# Mutating a minibinder against a TerD domain-containing protein

Our target was a TerD domain-containing protein from Actinomycetes.

Target sequence: MEVLPRGGVVDLPVEERTWSVTVGWPRLGNPAVDVDVVAFLTDGNDEVRADSDFVFYNAPLAPSGAVELTLGRTDESVVEVRLDQVPMDVDSITIAATLPPGHTFGLVGGVHLMVRTGAGVPHLRSVLDSATTEQSLLLARIYRRGGRWRFRAVGQGYEFGLAELAVKFGVEVDD

Starting minibinder: SEEIEALKAELKALYKELKALKQQIYAVFEEYQEVASKGNLSEEDKAKLEALEAEIIALEAEYEEIFEEYMYVKYQKDQAQ

Folding the sequences together gives this model.
Amino acid sequence: MEVLPRGGVVDLPVEERTWSVTVGWPRLGNPAVDVDVVAFLTDGNDEVRADSDFVFYNAPLAPSGAVELTLGRTDESVVEVRLDQVPMDVDSITIAATLPPGHTFGLVGGVHLMVRTGAGVPHLRSVLDSATTEQSLLLARIYRRGGRWRFRAVGQGYEFGLAELAVKFGVEVDD
Amino acid sequence: SEEIEALKAELKALYKELKALKQQIYAVFEEYQEVASKGNLSEEDKAKLEALEAEIIALEAEYEEIFEEYMYVKYQKDQAQ
């Protein structure tokens, strides 16, 4: 099992078509807060093809079946990724976390990623703990490169929440 | 199929119910931390902490009950696909 630093990249084994990304955070952060985990399926311009490629609590399963949000313990959320169901015009899956207004990742503490194969075998882990004032955090990007899928541990954060993050990835806001 | 779509709809509803419970649990945790962080705890503060602990236990028990149903429905959906 590999420990991947912030910004690190690995190739995913071609034989492994299903992955789970467990996102964990300190249960008793200061203050304690639930972390909202989301995913964006984006094209080569970092934009969703349609609003349904924004996967969040009110739409936890992408229509293709490629990405599904599931729950675990109260201090974690899971993103299941089925690479063989990712549409050919989707280049990237970005996993992100957001907090309610008035909360920051500096006060939550480090966000832990555990990546497992579809059989549940640990493959890599990462700790993203550099955030301070940010309300949202890009955790990971799973993207196409050279006929393969790669995993990047990201750690880039923003001082805005989910609505602005979604607009950044091309999600349309209805009036 | 009609069966798969019904399972997906039920799973979504359970996901949202669990998410709301999780948010409630964290709200009670935050209130607990606010009271617990005081330098000198009054008897009223100590009683409040006990009440918040009892509330967390009750909410976590409710979460676990619904979580078992959620995992069962998820299993059924995954087997049908």

Every structure here was computed rather than measured, as was every verdict on whether a mutation helped binding, hurt it or made no difference.

## Round 1: Lys22Asp and Tyr26Ile

By the model's reckoning, Lys22Asp with Tyr26Ile made a far weaker binder than the starting design. Both positions lay on the binder's first helix. Lys22 had formed a salt bridge with the target's Asp34 and hydrogen bonds to its Ser77 and Glu76 backbone. Tyr26 had rested on target residues Ala32 to Asp34, hydrogen-bonding to Trp25 and the Thr74 backbone.

The variant could not be placed reliably. An aspartate might repel the target's Asp34, and isoleucine has no hydroxyl to offer, but we could not divide the blame.

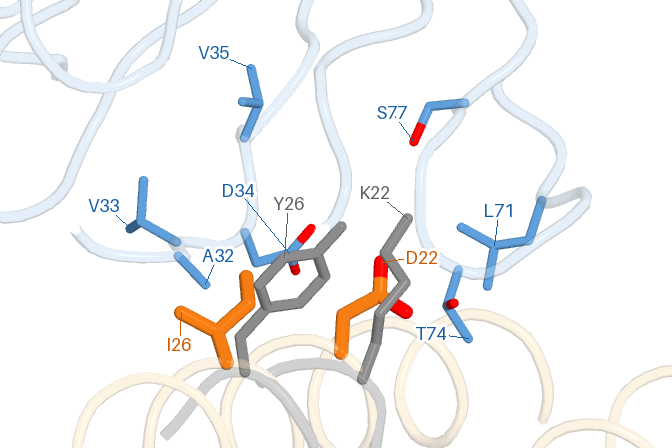
Tyr26Ile and Lys22Asp laid onto the earlier pose near target Ala32, Asp34 and Thr74, with old side chains gray, new ones orange and target residues blue. These views use one predicted model apiece and draw its polar contacts as dashes; the text counts only contacts that most of the models share.

## Round 2: Tyr15Val and Lys74Arg

On the matter of Tyr15Val with Lys74Arg, predicted binding suffered. The binder's Tyr15, on the first helix, had spread across the target's Tyr57, Pro60 and Leu69 to Leu71. Lys74, on the second, had paired with target Glu80.

Now the binder sat differently: Val15 only grazed the target's C-terminal tail, while Arg74 found target Asp51 and the Glu172 backbone. Perhaps valine was too small to fill the tyrosine's place, though neither mutation was tested alone.

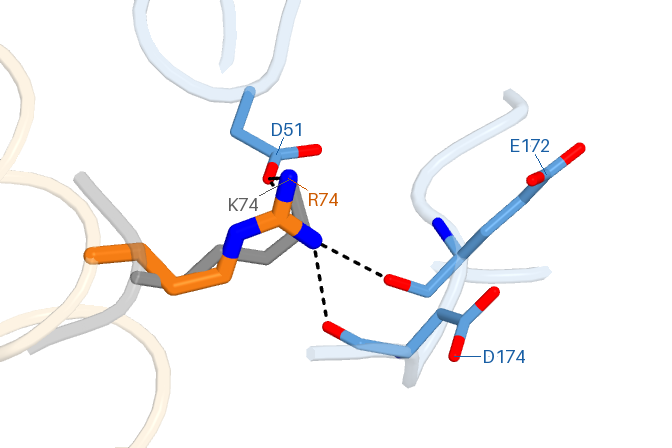
Lys74Arg near target Asp51, Glu172 and Asp174, with the old binder laid onto the new pose.

## Round 3: Lys22Gln

Introduce Lys22Gln and what you got was a steep decline in predicted binding, with no trustworthy placement of the binder. Glutamine can hydrogen-bond, but it is shorter than lysine and cannot form a salt bridge with the target's Asp34. Being polar was apparently not enough here.

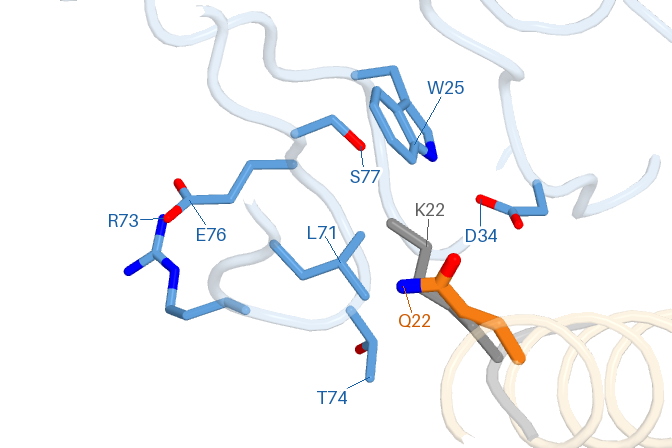
Lys22Gln laid onto the earlier pose, near target Asp34, Thr74, Glu76 and Ser77.

## Round 4: Lys77Ala

Lys77Ala versus the best design so far: weaker, in the prediction. On the binder's second helix, Lys77 had formed a salt bridge with the target's Glu68, despite lying near the target's positive Arg82. Alanine made no lasting contact, so the attraction had probably outweighed the repulsion. We still had the starting design in hand.

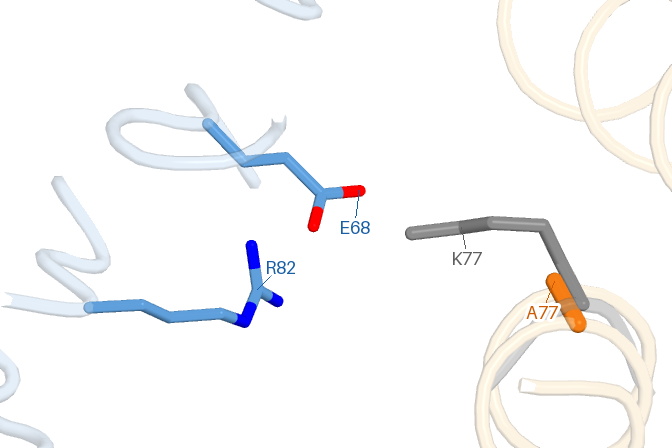
Lys77Ala with target Glu68 and Arg82.

## Round 5: Tyr26His

The thing to know about Tyr26His was that it greatly weakened the modelled interaction, leaving the binder's position uncertain. Histidine is aromatic too, but smaller and more polar. It plausibly could not both cover the target's Ala32 to Asp34 and reach the tyrosine's hydrogen-bond partners, Trp25 and Thr74.

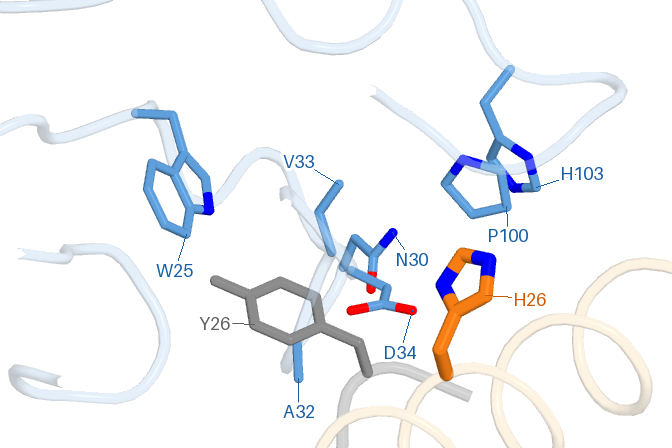
Tyr26His with target Trp25, Ala32, Val33 and Asp34.

## Round 6: Lys22Gln and Gln33Leu

With Lys22Gln and Gln33Leu applied, binding was predicted to be sharply reduced, and again no dependable pose emerged. Further along the first helix, the binder's Gln33 had hydrogen-bonded to the backbone of the target's Gly29 and Ala32, which a leucine side chain cannot do. But Lys22Gln had been very damaging by itself, so we learned only that Gln33Leu did not rescue it.

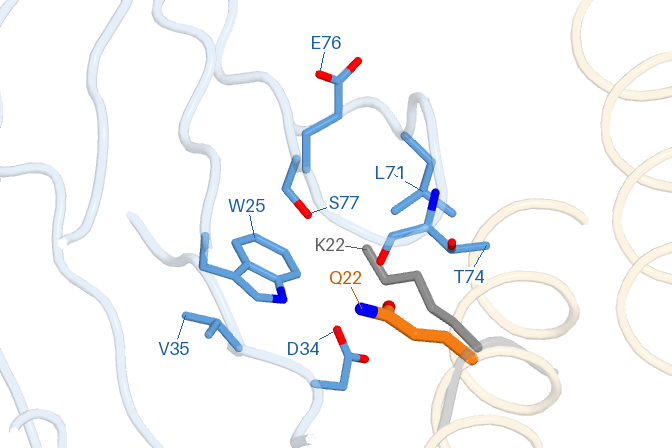
Lys22Gln laid onto the earlier pose, near target Trp25, Asp34, Thr74 and Ser77.

## Round 7: Phe29Leu

By the model's reckoning, the Phe29Leu variant was a stronger binder than the best design so far. The binder's Phe29, on the first helix, had leaned against the target's loop at Arg27, Leu28 and Ala32. Leucine kept Arg27 and Ala32 and let go of Leu28.

So the contacts alone did not explain the gain. Perhaps a smaller, aliphatic side chain sat more comfortably against this loop. We carried Leu29 forward.

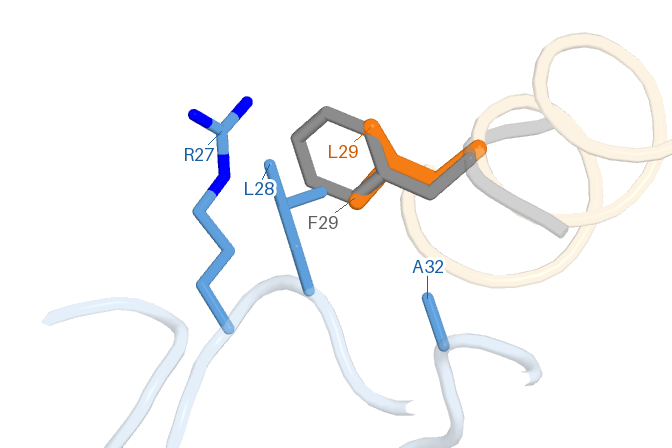
Phe29Leu with target Arg27, Leu28 and Ala32.

## Round 8: Leu29Met

On the matter of Leu29Met, computed binding was essentially unaffected. Methionine touched the same target residues, Arg27 and Ala32, which fitted the idea that a medium-sized, greasy side chain suited this spot. Leucine stayed.

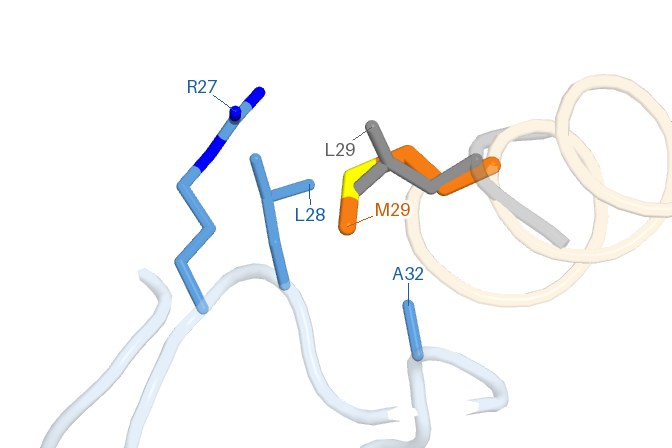
Leu29Met with target Arg27, Leu28 and Ala32.

## Round 9: Glu30Ser

Introduce Glu30Ser and what you got was an improvement in predicted binding. The binder's Glu30, on the first helix, had lain against the target's Pro31 without a salt bridge. Serine merely brushed Pro31 and Ala32. Meanwhile the binder's Tyr26 gained packing against target Arg27 and Thr74, and its Leu29 slipped off Ala32.

Removing a long, charged side chain may have let the helix settle better around the tyrosine. Ser30 joined Leu29 in the best design so far.

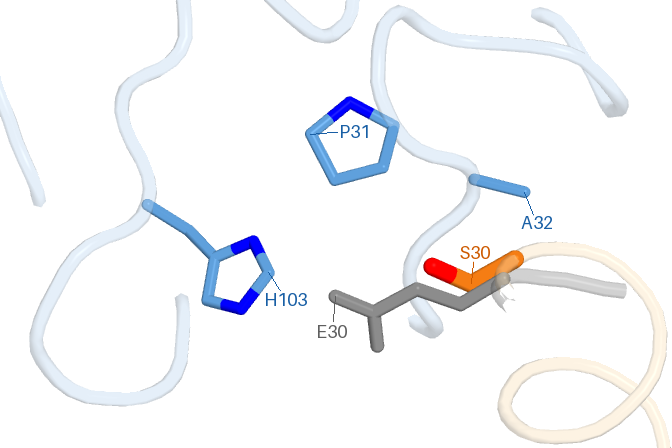
Glu30Ser with target Pro31, Ala32 and His103.

## Round 10: Phe67Leu and Lys77Arg

Phe67Leu with Lys77Arg versus the best design so far: stronger, as modelled. On the binder's second helix, Phe67 had touched the target's Leu71 and Gly72, and leucine kept only Gly72. Arg77 preserved the salt bridge to target Glu68 and remained near Arg82.

Elsewhere, the binder's Tyr70 lost its hydrogen bond to the target's Leu71 backbone, and the binder's Asp78 no longer sat near the like charges of target Glu68 and Glu80. This round could not tell us which mutation mattered, and both went forward.

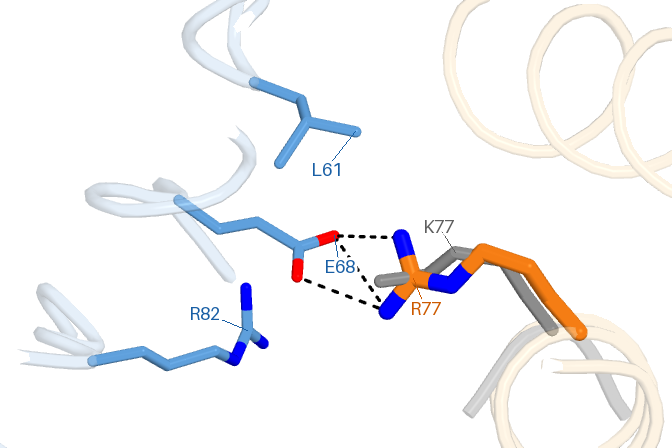
Lys77Arg with target Leu61, Glu68 and Arg82.

## Round 11: Arg77Met

The thing to know about Arg77Met was that it weakened the predicted interaction. Methionine offered length without charge and made no stable contact with the target. The binder's Lys74 picked up a salt bridge to target Glu68, but that apparently did not compensate. As with alanine, the missing positive charge was the likely problem, and we kept Arg77.

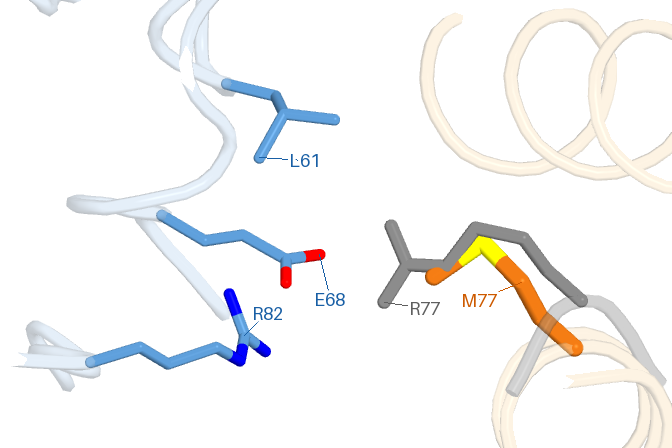
Arg77Met with target Leu61, Glu68 and Arg82.

## Round 12: Lys19His

With Lys19His applied, binding was presumably maintained, going by the model. The binder's Lys19, on the first helix, had formed salt bridges with the target's Asp34 and Asp36 and lain against Tyr57 and Leu71. Histidine kept only Tyr57, and the binder's Lys12 and Lys22 also lost hydrogen bonds to the target's backbone.

The contacts did not explain why this cost so little, though exposed salt bridges often contribute less than their appearance suggests. Lys19 stayed.

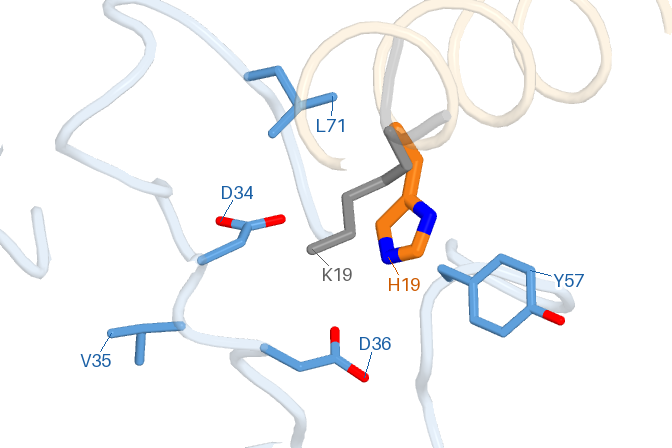
Lys19His with target Asp34, Asp36, Tyr57 and Leu71.

## Round 13: Leu29Ile and Arg77Gln

By the model's reckoning, Leu29Ile with Arg77Gln gave a weaker binder than the best design so far. Ile29 touched the target's Ala32 in place of Arg27. Gln77 only skimmed target Glu68, whose salt bridge again passed to the binder's Lys74.

The earlier neutral substitutions made position 77 the natural suspect, but isoleucine, whose branching is less suited to a helix, could have contributed. We kept neither.

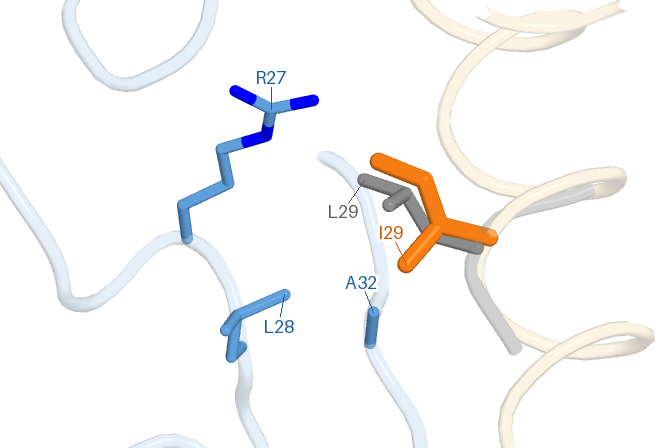
Leu29Ile with target Arg27, Leu28 and Ala32.

## Round 14: Met71Phe

On the matter of Met71Phe, predicted binding hardly moved. Either side chain at this second-helix position only grazed the target's Leu71, although the binder's Leu67 now reached that leucine. The position seemed too peripheral for a ring to matter, and methionine remained.

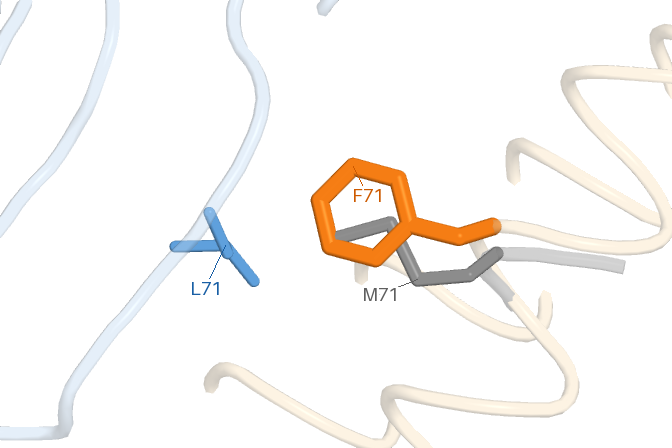
Binder Met71Phe with target Leu71.

## Round 15: Arg77Lys

Introduce Arg77Lys and what you got was no real shift in computed binding. Lysine held the salt bridge to target Glu68, still near Arg82. The binder's Tyr70 regained its backbone hydrogen bond, while its Asp78 returned to the vicinity of the target's glutamates.

This undid half of round 10 at no evident cost, suggesting that Phe67Leu had supplied most of that gain. Either positive residue served at position 77, and arginine stayed.

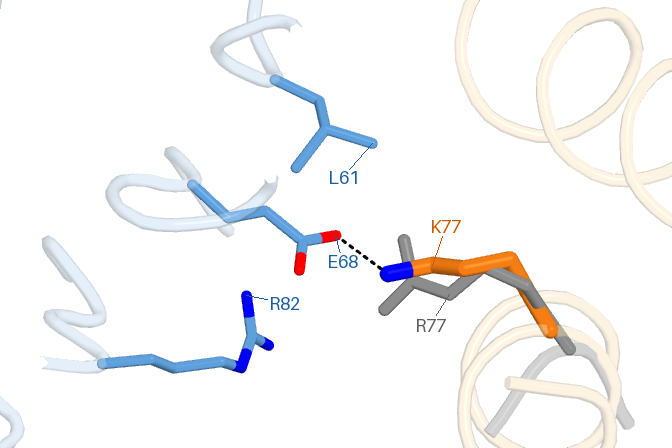
Arg77Lys with target Leu61, Glu68 and Arg82.

## Round 16: Lys22Ile

Lys22Ile versus the best design so far: about equivalent, by prediction. Isoleucine gave up the lysine's salt bridge and hydrogen bonds, and instead nestled against the target's Asp34, Leu71 and Thr74. The binder's Lys19 also lost its bridge to target Asp36, and its Tyr26 lost packing against Thr74.

So a positive charge was not indispensable here. Hydrophobic packing may have compensated in a way glutamine could not, although glutamine had been tested in the starting design, which might have been less forgiving. We retained Lys22.

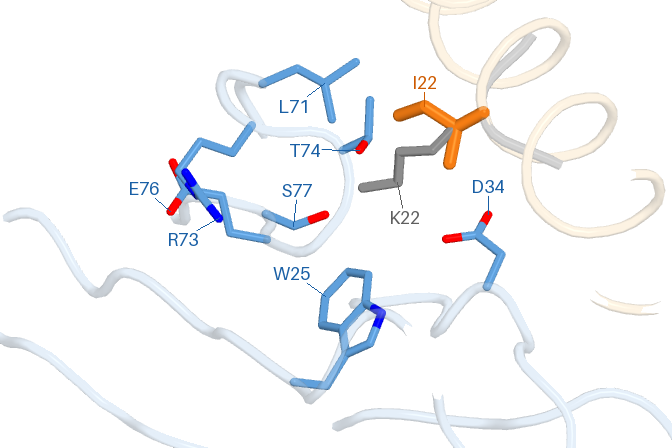
Lys22Ile with target Trp25, Asp34, Leu71 and Thr74.

## Round 17: Leu67Ala

The thing to know about Leu67Ala was that it left the modelled interaction much as it was. The binder's Leu67 had rested on the target's Gly72, and alanine made no persistent contact. Any earlier benefit at this position may therefore have come from removing phenylalanine's bulk more than from leucine's own packing. Leucine stayed.

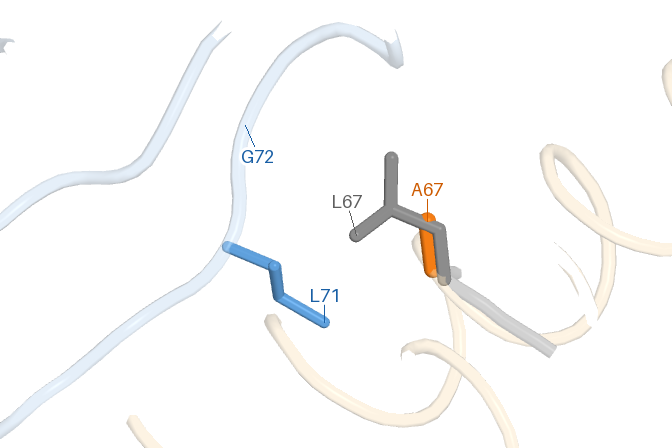
Leu67Ala with target Leu71 and Gly72.

## Round 18: Lys19Tyr

With Lys19Tyr applied, binding was expected to hold about level. Tyrosine traded the lysine's salt bridges for a hydrogen bond to the target's Asp36, and lay against Asp36 and Tyr57. The binder's Lys22 lost its hydrogen bonds to target Glu76 and Ser77. Like histidine, tyrosine kept the Tyr57 contact, which may have helped it substitute. It was not carried forward.

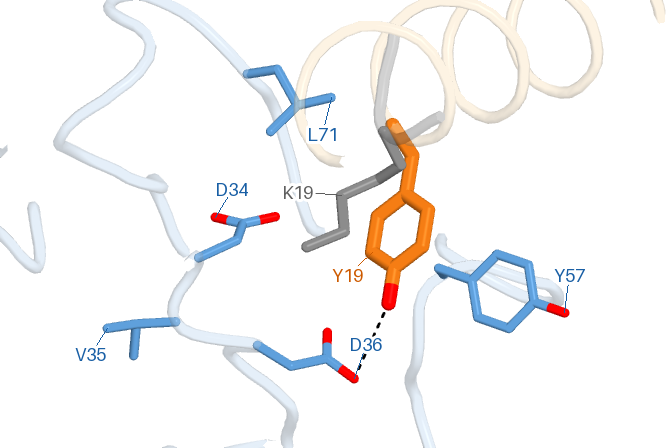
Lys19Tyr with target Asp34, Asp36, Tyr57 and Leu71.

## The final design and what the predictions favored

The best design overall came from round 10 and carried Phe29Leu, Glu30Ser, Phe67Leu and Lys77Arg. It was predicted to bind far better than the starting design, with a confidently modelled interface.

Final sequence: SEEIEALKAELKALYKELKALKQQIYAVLSEYQEVASKGNLSEEDKAKLEALEAEIIALEAEYEEILEEYMYVKYQRDQAQ

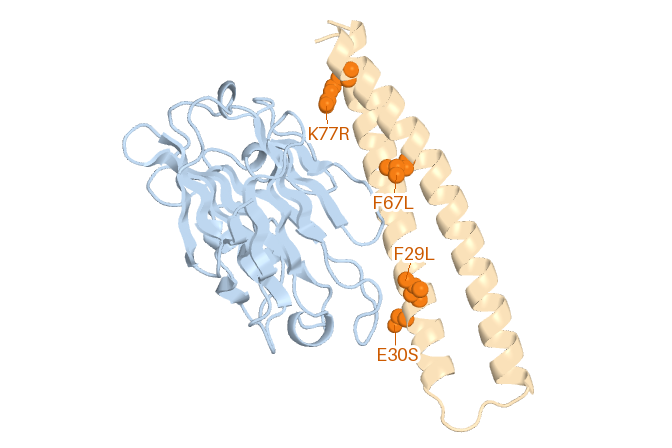
The whole final complex, with the target pale blue, the binder pale orange and the side chains that differ from the start as orange spheres.

So what did this target want? On the binder's first helix, the predictions favored Tyr26, covering the target's Ala32 to Asp34 loop and hydrogen-bonding to Trp25 and Thr74. At binder position 22 they favored lysine, facing target Asp34, or isoleucine, packing against Leu71 and Thr74. The binder's Tyr15 and Gln33 looked worth keeping for their contacts, though neither was mutated alone.

On the second helix, they favored lysine or arginine at position 77, opposite the target's Glu68. Elsewhere on the binder, modest size did well: leucine or methionine at 29, serine at 30, and leucine or alanine at 67. Position 19 accepted lysine, histidine or tyrosine, and 71 took methionine or phenylalanine.

What the predictions advised against was histidine at 26, glutamine at 22 and a neutral residue at 77, along with, more tentatively, aspartate at 22 and the bulk of phenylalanine at 29 and 67.